Q: What is the target?

A: It is an AraC family transcriptional regulator from Bacteroidota, or possibly one domain of it. The site combines helical surface, including exposed hydrophobic side chains, with neighbouring loops.

Q: Here is the target sequence: MYLHTLISREISSFKSIIEMNTYSNLKLEEIAFLCNMSLSTFKRRFISEYNEAPGKWLKNKRLQRAKKMLESGNLKPSDIYLEMGYNNLSNFSTAFKKKFGVSPKNVF

And the starting nanobody: QVQLQESGGGLVQAGGSLRLSCAVSGISVSDLPLYWYRQAPGKQRELVAIITIQDLINYADSAKGRFTISRDNTKNTVYLQMDNLKPEDTAVYYCNASNLKSRYWGQGTQVTVSS

In silico complex, binder last:
Amino acid sequence: MYLHTLISREISSFKSIIEMNTYSNLKLEEIAFLCNMSLSTFKRRFISEYNEAPGKWLKNKRLQRAKKMLESGNLKPSDIYLEMGYNNLSNFSTAFKKKFGVSPKNVF
Amino acid sequence: QVQLQESGGGLVQAGGSLRLSCAVSGISVSDLPLYWYRQAPGKQRELVAIITIQDLINYADSAKGRFTISRDNTKNTVYLQMDNLKPEDTAVYYCNASNLKSRYWGQGTQVTVSS
């Protein structure tokens, strides 16, 4: 049994679980639970692997998806902000504009 | 309106088995992650088992090898099979369907394991 192979499988499983759950709207502690980790261990491991806090990383990924959804022309910000994890449209709009430089209602 | 109704709790001797059921209405059991939590008297509620919409499953360390979560999409029901029960498994067990957007709880079912 080779140590390098075991480490590679663990890294693959960790990243696979994160990828499968990037848009599932699970809480961070639930994603950590899927990884067999406490939330604190999950956060430390995530920062080591991604160089970013997991909450911020997930938020950014969800904003990128929201932008693609709005660019399709089929959805309005009011249709999607809850799925992006925001309690209200104003907070979603502020975060979106901070990341992309335009309000979500002005995306084409 | 969404309702979750647990059943199958009761009194059982240590080493015994119980199967908890959670009947769900108002949503499909395939549309949200599903959870079993438990809360012993004077303790914090703890997550026992999860099944995601992609069928990823995991358990608390205290439950691994003894408990099995499953769902039946045709009966719209979530199960927790509990084997080799121990007195420390005594708690109210709660079914939950939730994500960041929605959160739904059942009323709980009592499980009591006598030594």

How do they meet?

A: Both the structures and the verdicts on whether binding rises, falls or holds are computed, not measured. Numbering is sequential along each chain, not an antibody scheme. The binder's CDR2 covers target M20, F33 and L34, CDR1 meets L26 and E30, and CDR3 lies by N25, K27 and L82. Each mutant is compared with the parent, the best design so far.

Q: What does I50V in the binder's CDR2 do?

A: It is far inferior by the score. I50 rests against target F33 and L34, whereas the mutant has no reliable pose. Valine is one carbon shorter, so it probably underfills this hydrophobic contact.

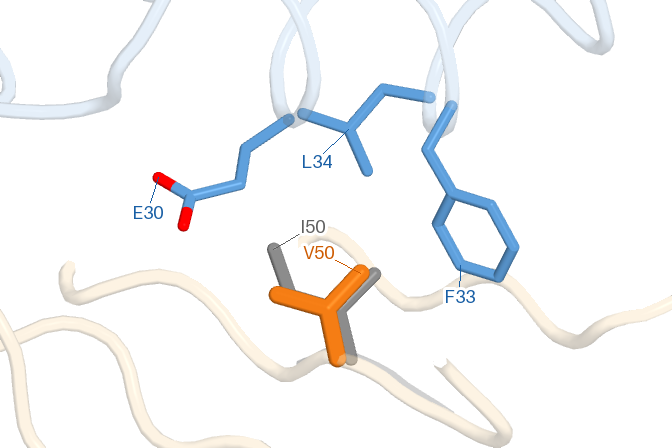
I50V near target E30, F33 and L34, with the old side chain gray, the new one orange and target residues blue. In every panel, a dashed line is a polar contact in that particular model; the discussion ignores those that don't recur across predictions.

Q: And N99T in CDR3?

A: This mutant is superior by the score and becomes the parent. N99 merely leans on target N25, while T99 hydrogen-bonds to it through the backbone. Binder S98 and P33 also engage N25, suggesting that the branched threonine helps position the loop.

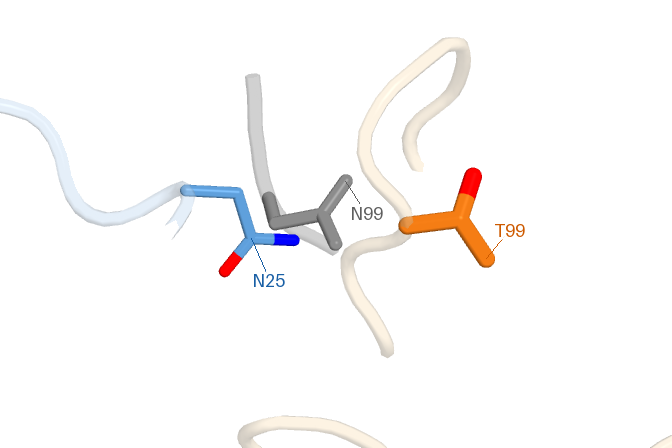
N99T beside target N25, with the old binder overlaid on the new pose.

Q: How about N58L in CDR2?

A: By the score, it is far inferior. N58 touches target F33 and L34 and hydrogen-bonds to N36 and the F33 backbone. With leucine, no dependable pose emerges, perhaps because its nonpolar bulk fits badly against those polar groups.

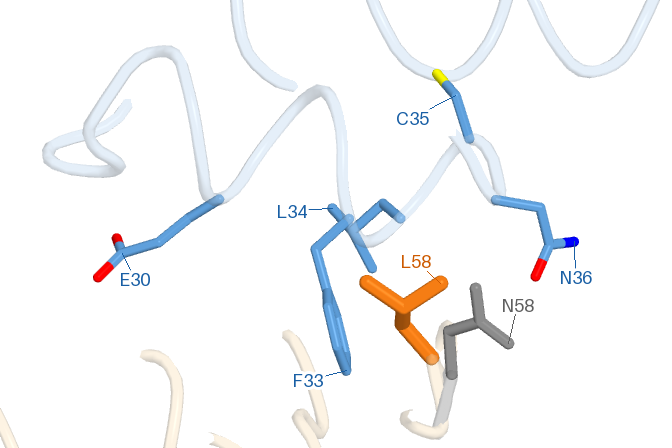
N58L near target F33, L34 and N36, overlaid on the parent's pose.

Q: What about Y59W/T99N?

A: The pair is far inferior by the score. Binder Y59 only grazes target F33, and T99 provides a backbone bond to N25. The mutant cannot be placed with confidence, and the larger ring's effect cannot be separated from the reversion's.

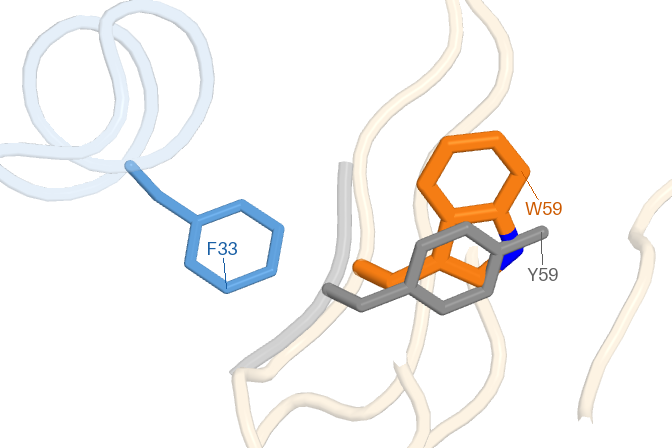
Y59W beside target F33.

Q: How does I50L/S98Y fare?

A: It is inferior by the score. L50 still covers target F33 and L34, but Y98 only presses against N25, where serine made hydrogen bonds. Binder P33 and T99 lose N25 too. Tyrosine may crowd the loop, though leucine could also contribute.

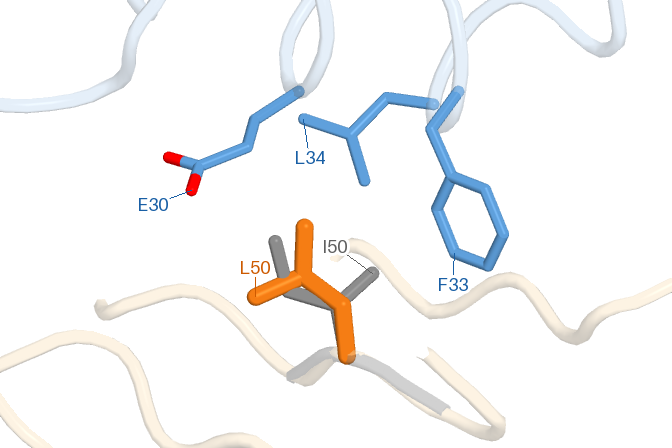
I50L near target E30, F33 and L34, with the old binder overlaid on the new pose.

Q: And Y59G alone?

A: That mutant is inferior by the score. Position 59 hardly reaches the target either way. Binder N58 gains a bond to the L34 backbone, but L56 leaves target M20, so a side chain at 59 may help shape CDR2.

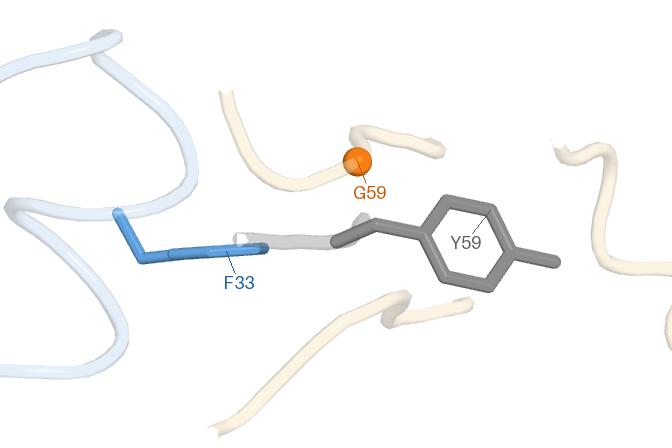
Y59G beside target F33.

Q: What happens with P33V/L100F?

A: It is superior by the score, and both mutations carry forward. In CDR1, V33 keeps proline's contact with target L26 but not N25. In CDR3, F100 adds S24 to leucine's N25, L82 and E83, although binder S98 loses one bond to N25. The broad ring plausibly covers this patch better, but neither mutation is tested alone.

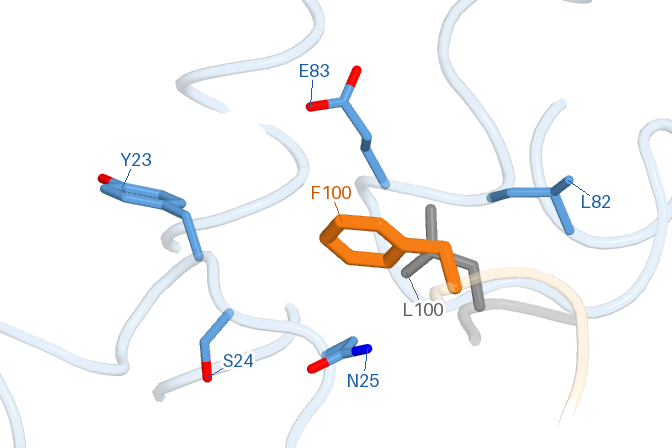
L100F among target S24, N25, L82 and E83.

Q: What about F100G/S102T?

A: The score rates it inferior. G100 only brushes target N25 and L82, and binder S98 and T99 lose their backbone bonds to N25. Neither residue at 102 holds a steady contact, so the missing ring is the likelier cause.

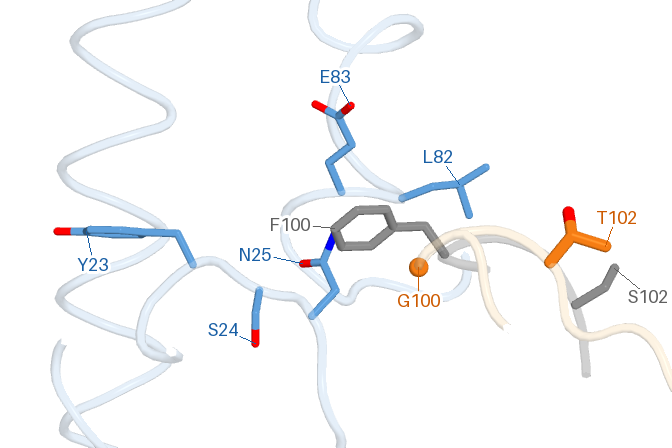
F100G/S102T near target S24, N25, L82 and E83.

Q: And F100K?

A: It is inferior by the score. Lysine retains only the packing against target E83, without a salt bridge. Its slender, charged chain seems a poor substitute for a ring that also reaches S24, N25 and L82.

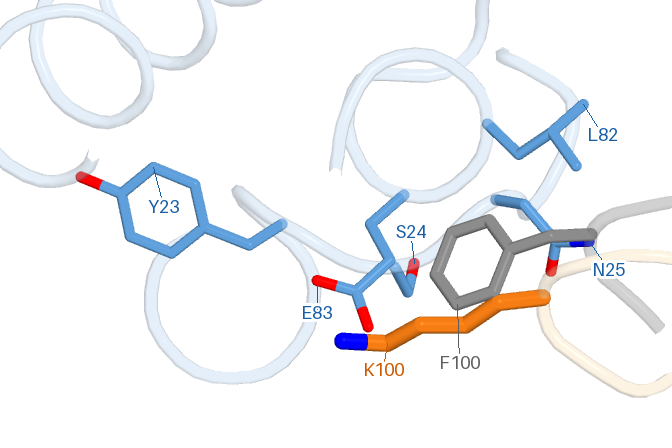
F100K near target S24, N25, L82 and E83.

Q: How does N58R/F100G do?

A: It is far inferior by the score, and the pose shifts. R58 still bonds to the target's L34 backbone but not to F33 or N36, while G100 scarcely meets N25. Binder L56 moves from M20 to I17, and S98 and T99 lose their backbone bonds to N25. Both sides of the interface are disturbed, so either mutation could be responsible.

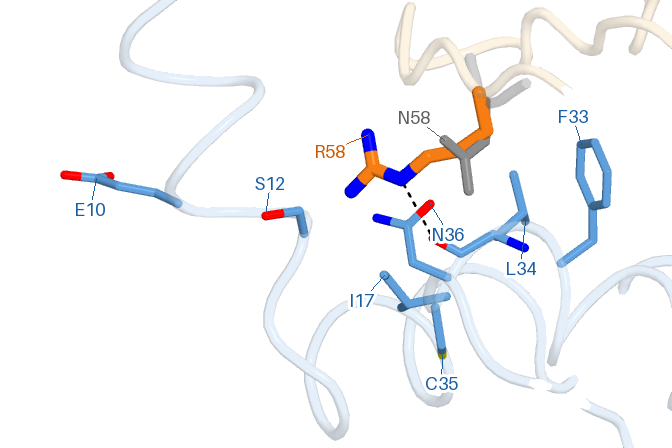
N58R near target I17, F33, L34 and N36.

Q: What of V33M/Y59T?

A: The two are about level by the score, so the parent stays. M33 touches target L26 as valine does, and T59 remains peripheral. Binder Y35 and I50 gain L26 and Q54 gains M20, perhaps offsetting the lost backbone bond from S98 to N25.

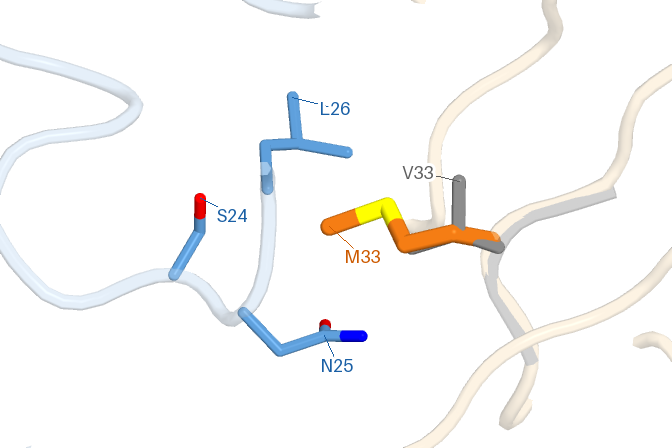
V33M near target S24, N25 and L26.

Q: And T99N/K101R?

A: This pair is superior by the score and becomes the parent. N99 gives up threonine's backbone bond to target N25, S98 trades its backbone bond there for another hydrogen bond, and R101 lies against L82 as lysine did. These contacts do not explain the gain. Arginine may help, or the preference at 99 may depend on its neighbours.

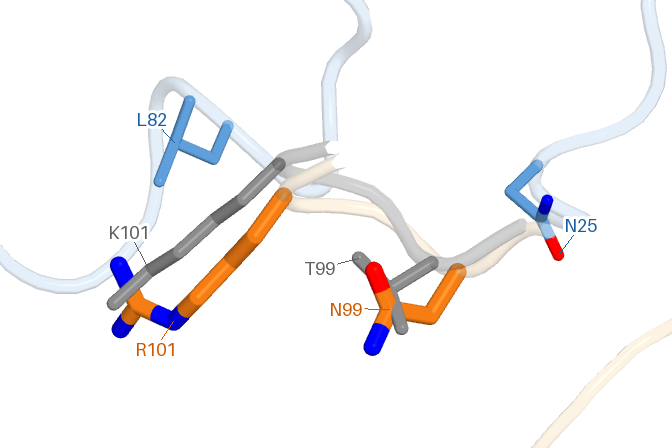
T99N/K101R near target N25 and L82.

Q: What does N58G/S102G do?

A: It is essentially unchanged by the score, and the parent stays. G58 loses the hydrogen bonds to target F33, L34 and N36, while 102 still makes no lasting contact. Those bonds therefore look dispensable here, although the contacts do not show what compensates.

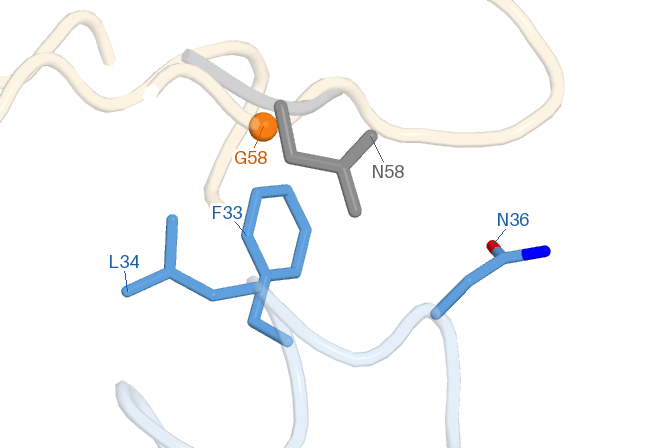
N58G near target F33, L34 and N36.

Q: And N58A/R101L?

A: By the score, this mutant is far inferior. A58 touches target F33 and L34 without hydrogen bonds, and L101 still meets L82. Binder S98 and F100 lose N25, and L56 loses M20, despite new bonds from Y37 to E30 and R103 to N25. Since the glycine mutant copes without the bonds at 58, their loss alone is an unlikely explanation.

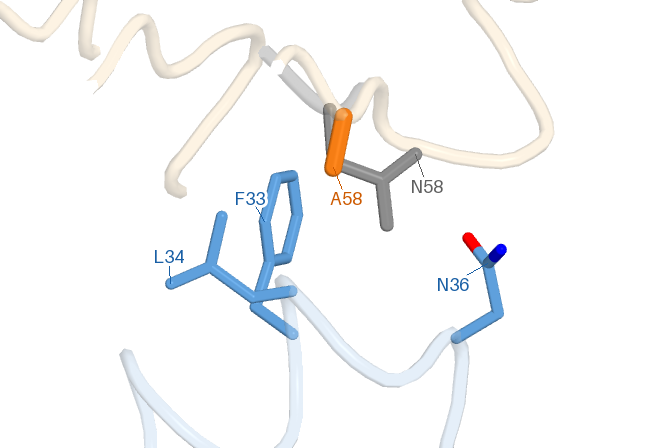
N58A near target F33, L34 and N36.

Q: How about N58S/S98Q?

A: It is inferior by the score. S58 preserves the bonds to target N36 and the F33 backbone, losing the one to L34. The longer Q98 forfeits serine's bond to N25 and only skims that region, which may be the greater cost.

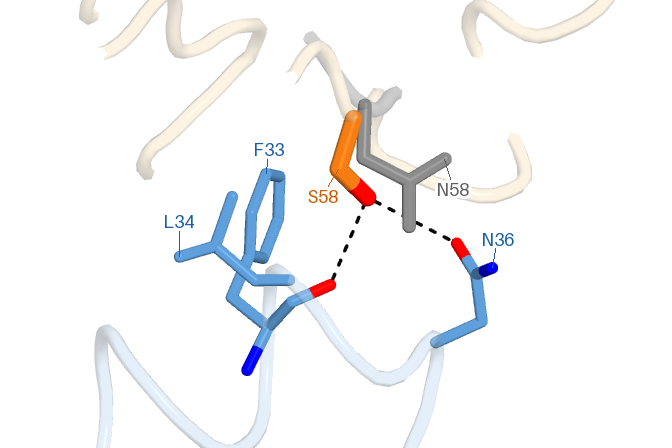
N58S near target F33, L34 and N36.

Q: What happens with I50F/L56Y?

A: The result is far inferior by the score. Binder I50 and L56 together cover target M20, F33 and L34, but the mutant has no trustworthy pose. Two aromatic rings may overfill the space that these aliphatic chains fit.

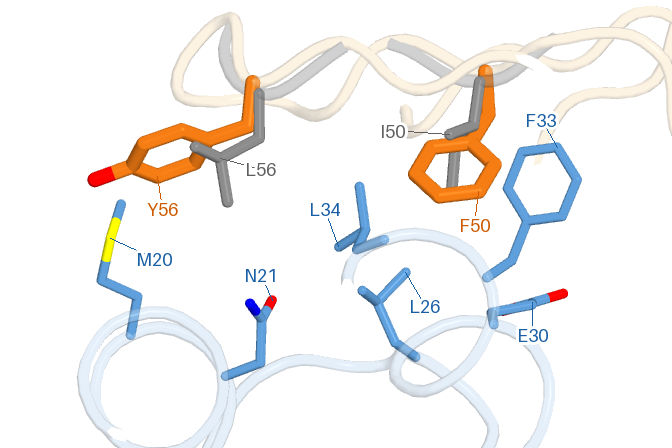
I50F/L56Y near target M20, F33 and L34, overlaid on the parent's pose.

Q: And Y35E/F100H?

A: It is far inferior by the score. Binder Y35 hydrogen-bonds to target E30, whereas E35 puts a negative charge beside that acid, probably causing repulsion. H100 keeps E83 and makes a backbone bond to N25, but loses phenylalanine's packing on S24 and N25. Binder S98 also loses its bond to N25.

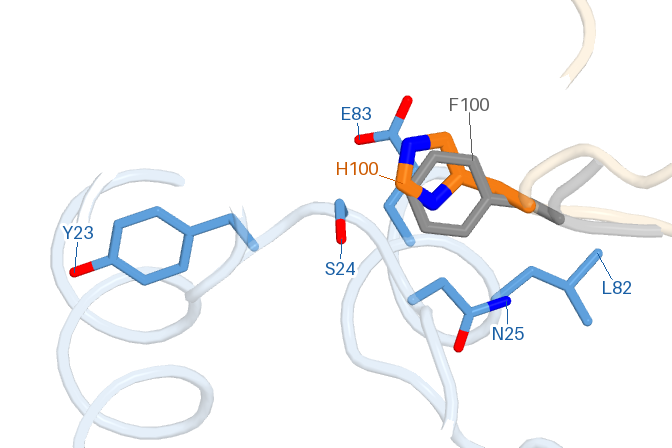
F100H near target S24, N25 and E83.

Q: What about Y35W/R103A?

A: The score puts it far inferior to the parent. W35 rests on target L26 and E30 but lacks tyrosine's hydrogen bond. Binder R103, though near the like-charged K27, forms a salt bridge with E30 in the parent, and alanine cannot. Losing both polar links to E30 probably outweighs any relief from repulsion.

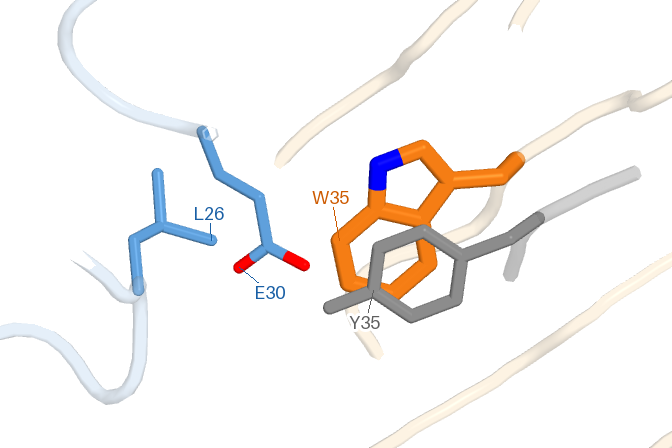
Y35W beside target L26 and E30.

Q: And Y35H/R103S?

A: It is far inferior by the score. H35 keeps a hydrogen bond to target E30 but not the packing, S103 loses the salt bridge, and S98 loses its bond to N25. One hydrogen bond to E30 appears insufficient, though the two mutations' effects remain entangled.

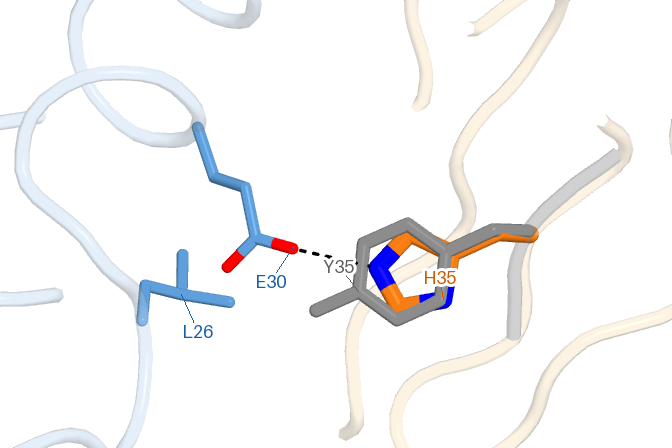
Y35H beside target L26 and E30.

Q: Which design is best overall?

A: It is the one carrying P33V/L100F/K101R, with position 99 back at asparagine. It is far superior to the start by the score, and its predicted interface is confident.

Its sequence is: QVQLQESGGGLVQAGGSLRLSCAVSGISVSDLVLYWYRQAPGKQRELVAIITIQDLINYADSAKGRFTISRDNTKNTVYLQMDNLKPEDTAVYYCNASNFRSRYWGQGTQVTVSS

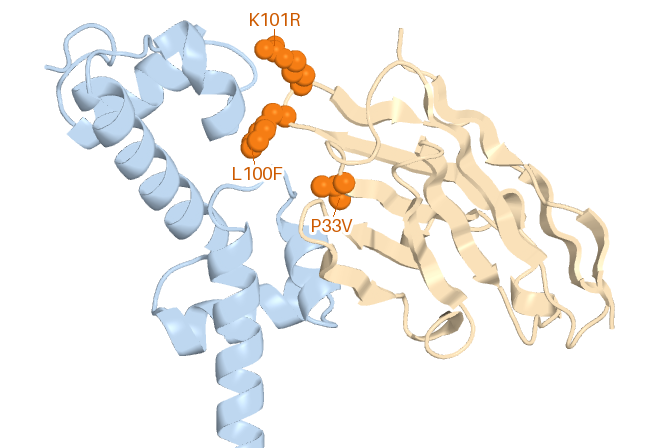
The final complex, with the target pale blue, the binder pale orange and side chains that differ from the start as orange spheres.

Q: What does this target want from a binder?

A: The predictions favor aliphatic side chains over target M20, F33 and L34, especially isoleucine at binder position 50, alongside leucine at 56. They favor Y35 and R103 as partners for target E30, and a hydrophobic residue at 33 against L26. In CDR3, they favor a small hydrogen-bonding serine at 98 for target N25, phenylalanine at 100 across S24, N25 and E83, and a long basic residue at 101 beside L82. Asparagine at 58 suits the polar groups around target N36, although glycine passes in one pairing. The preference at 99 appears to depend on context.

The predictions discourage shrinking or enlarging I50, leucine at 58, glycine at 59, larger residues at 98, glycine or lysine at 100, and an acid facing target E30. Many of these preferences come from paired mutations, so they are less certain than those tested singly.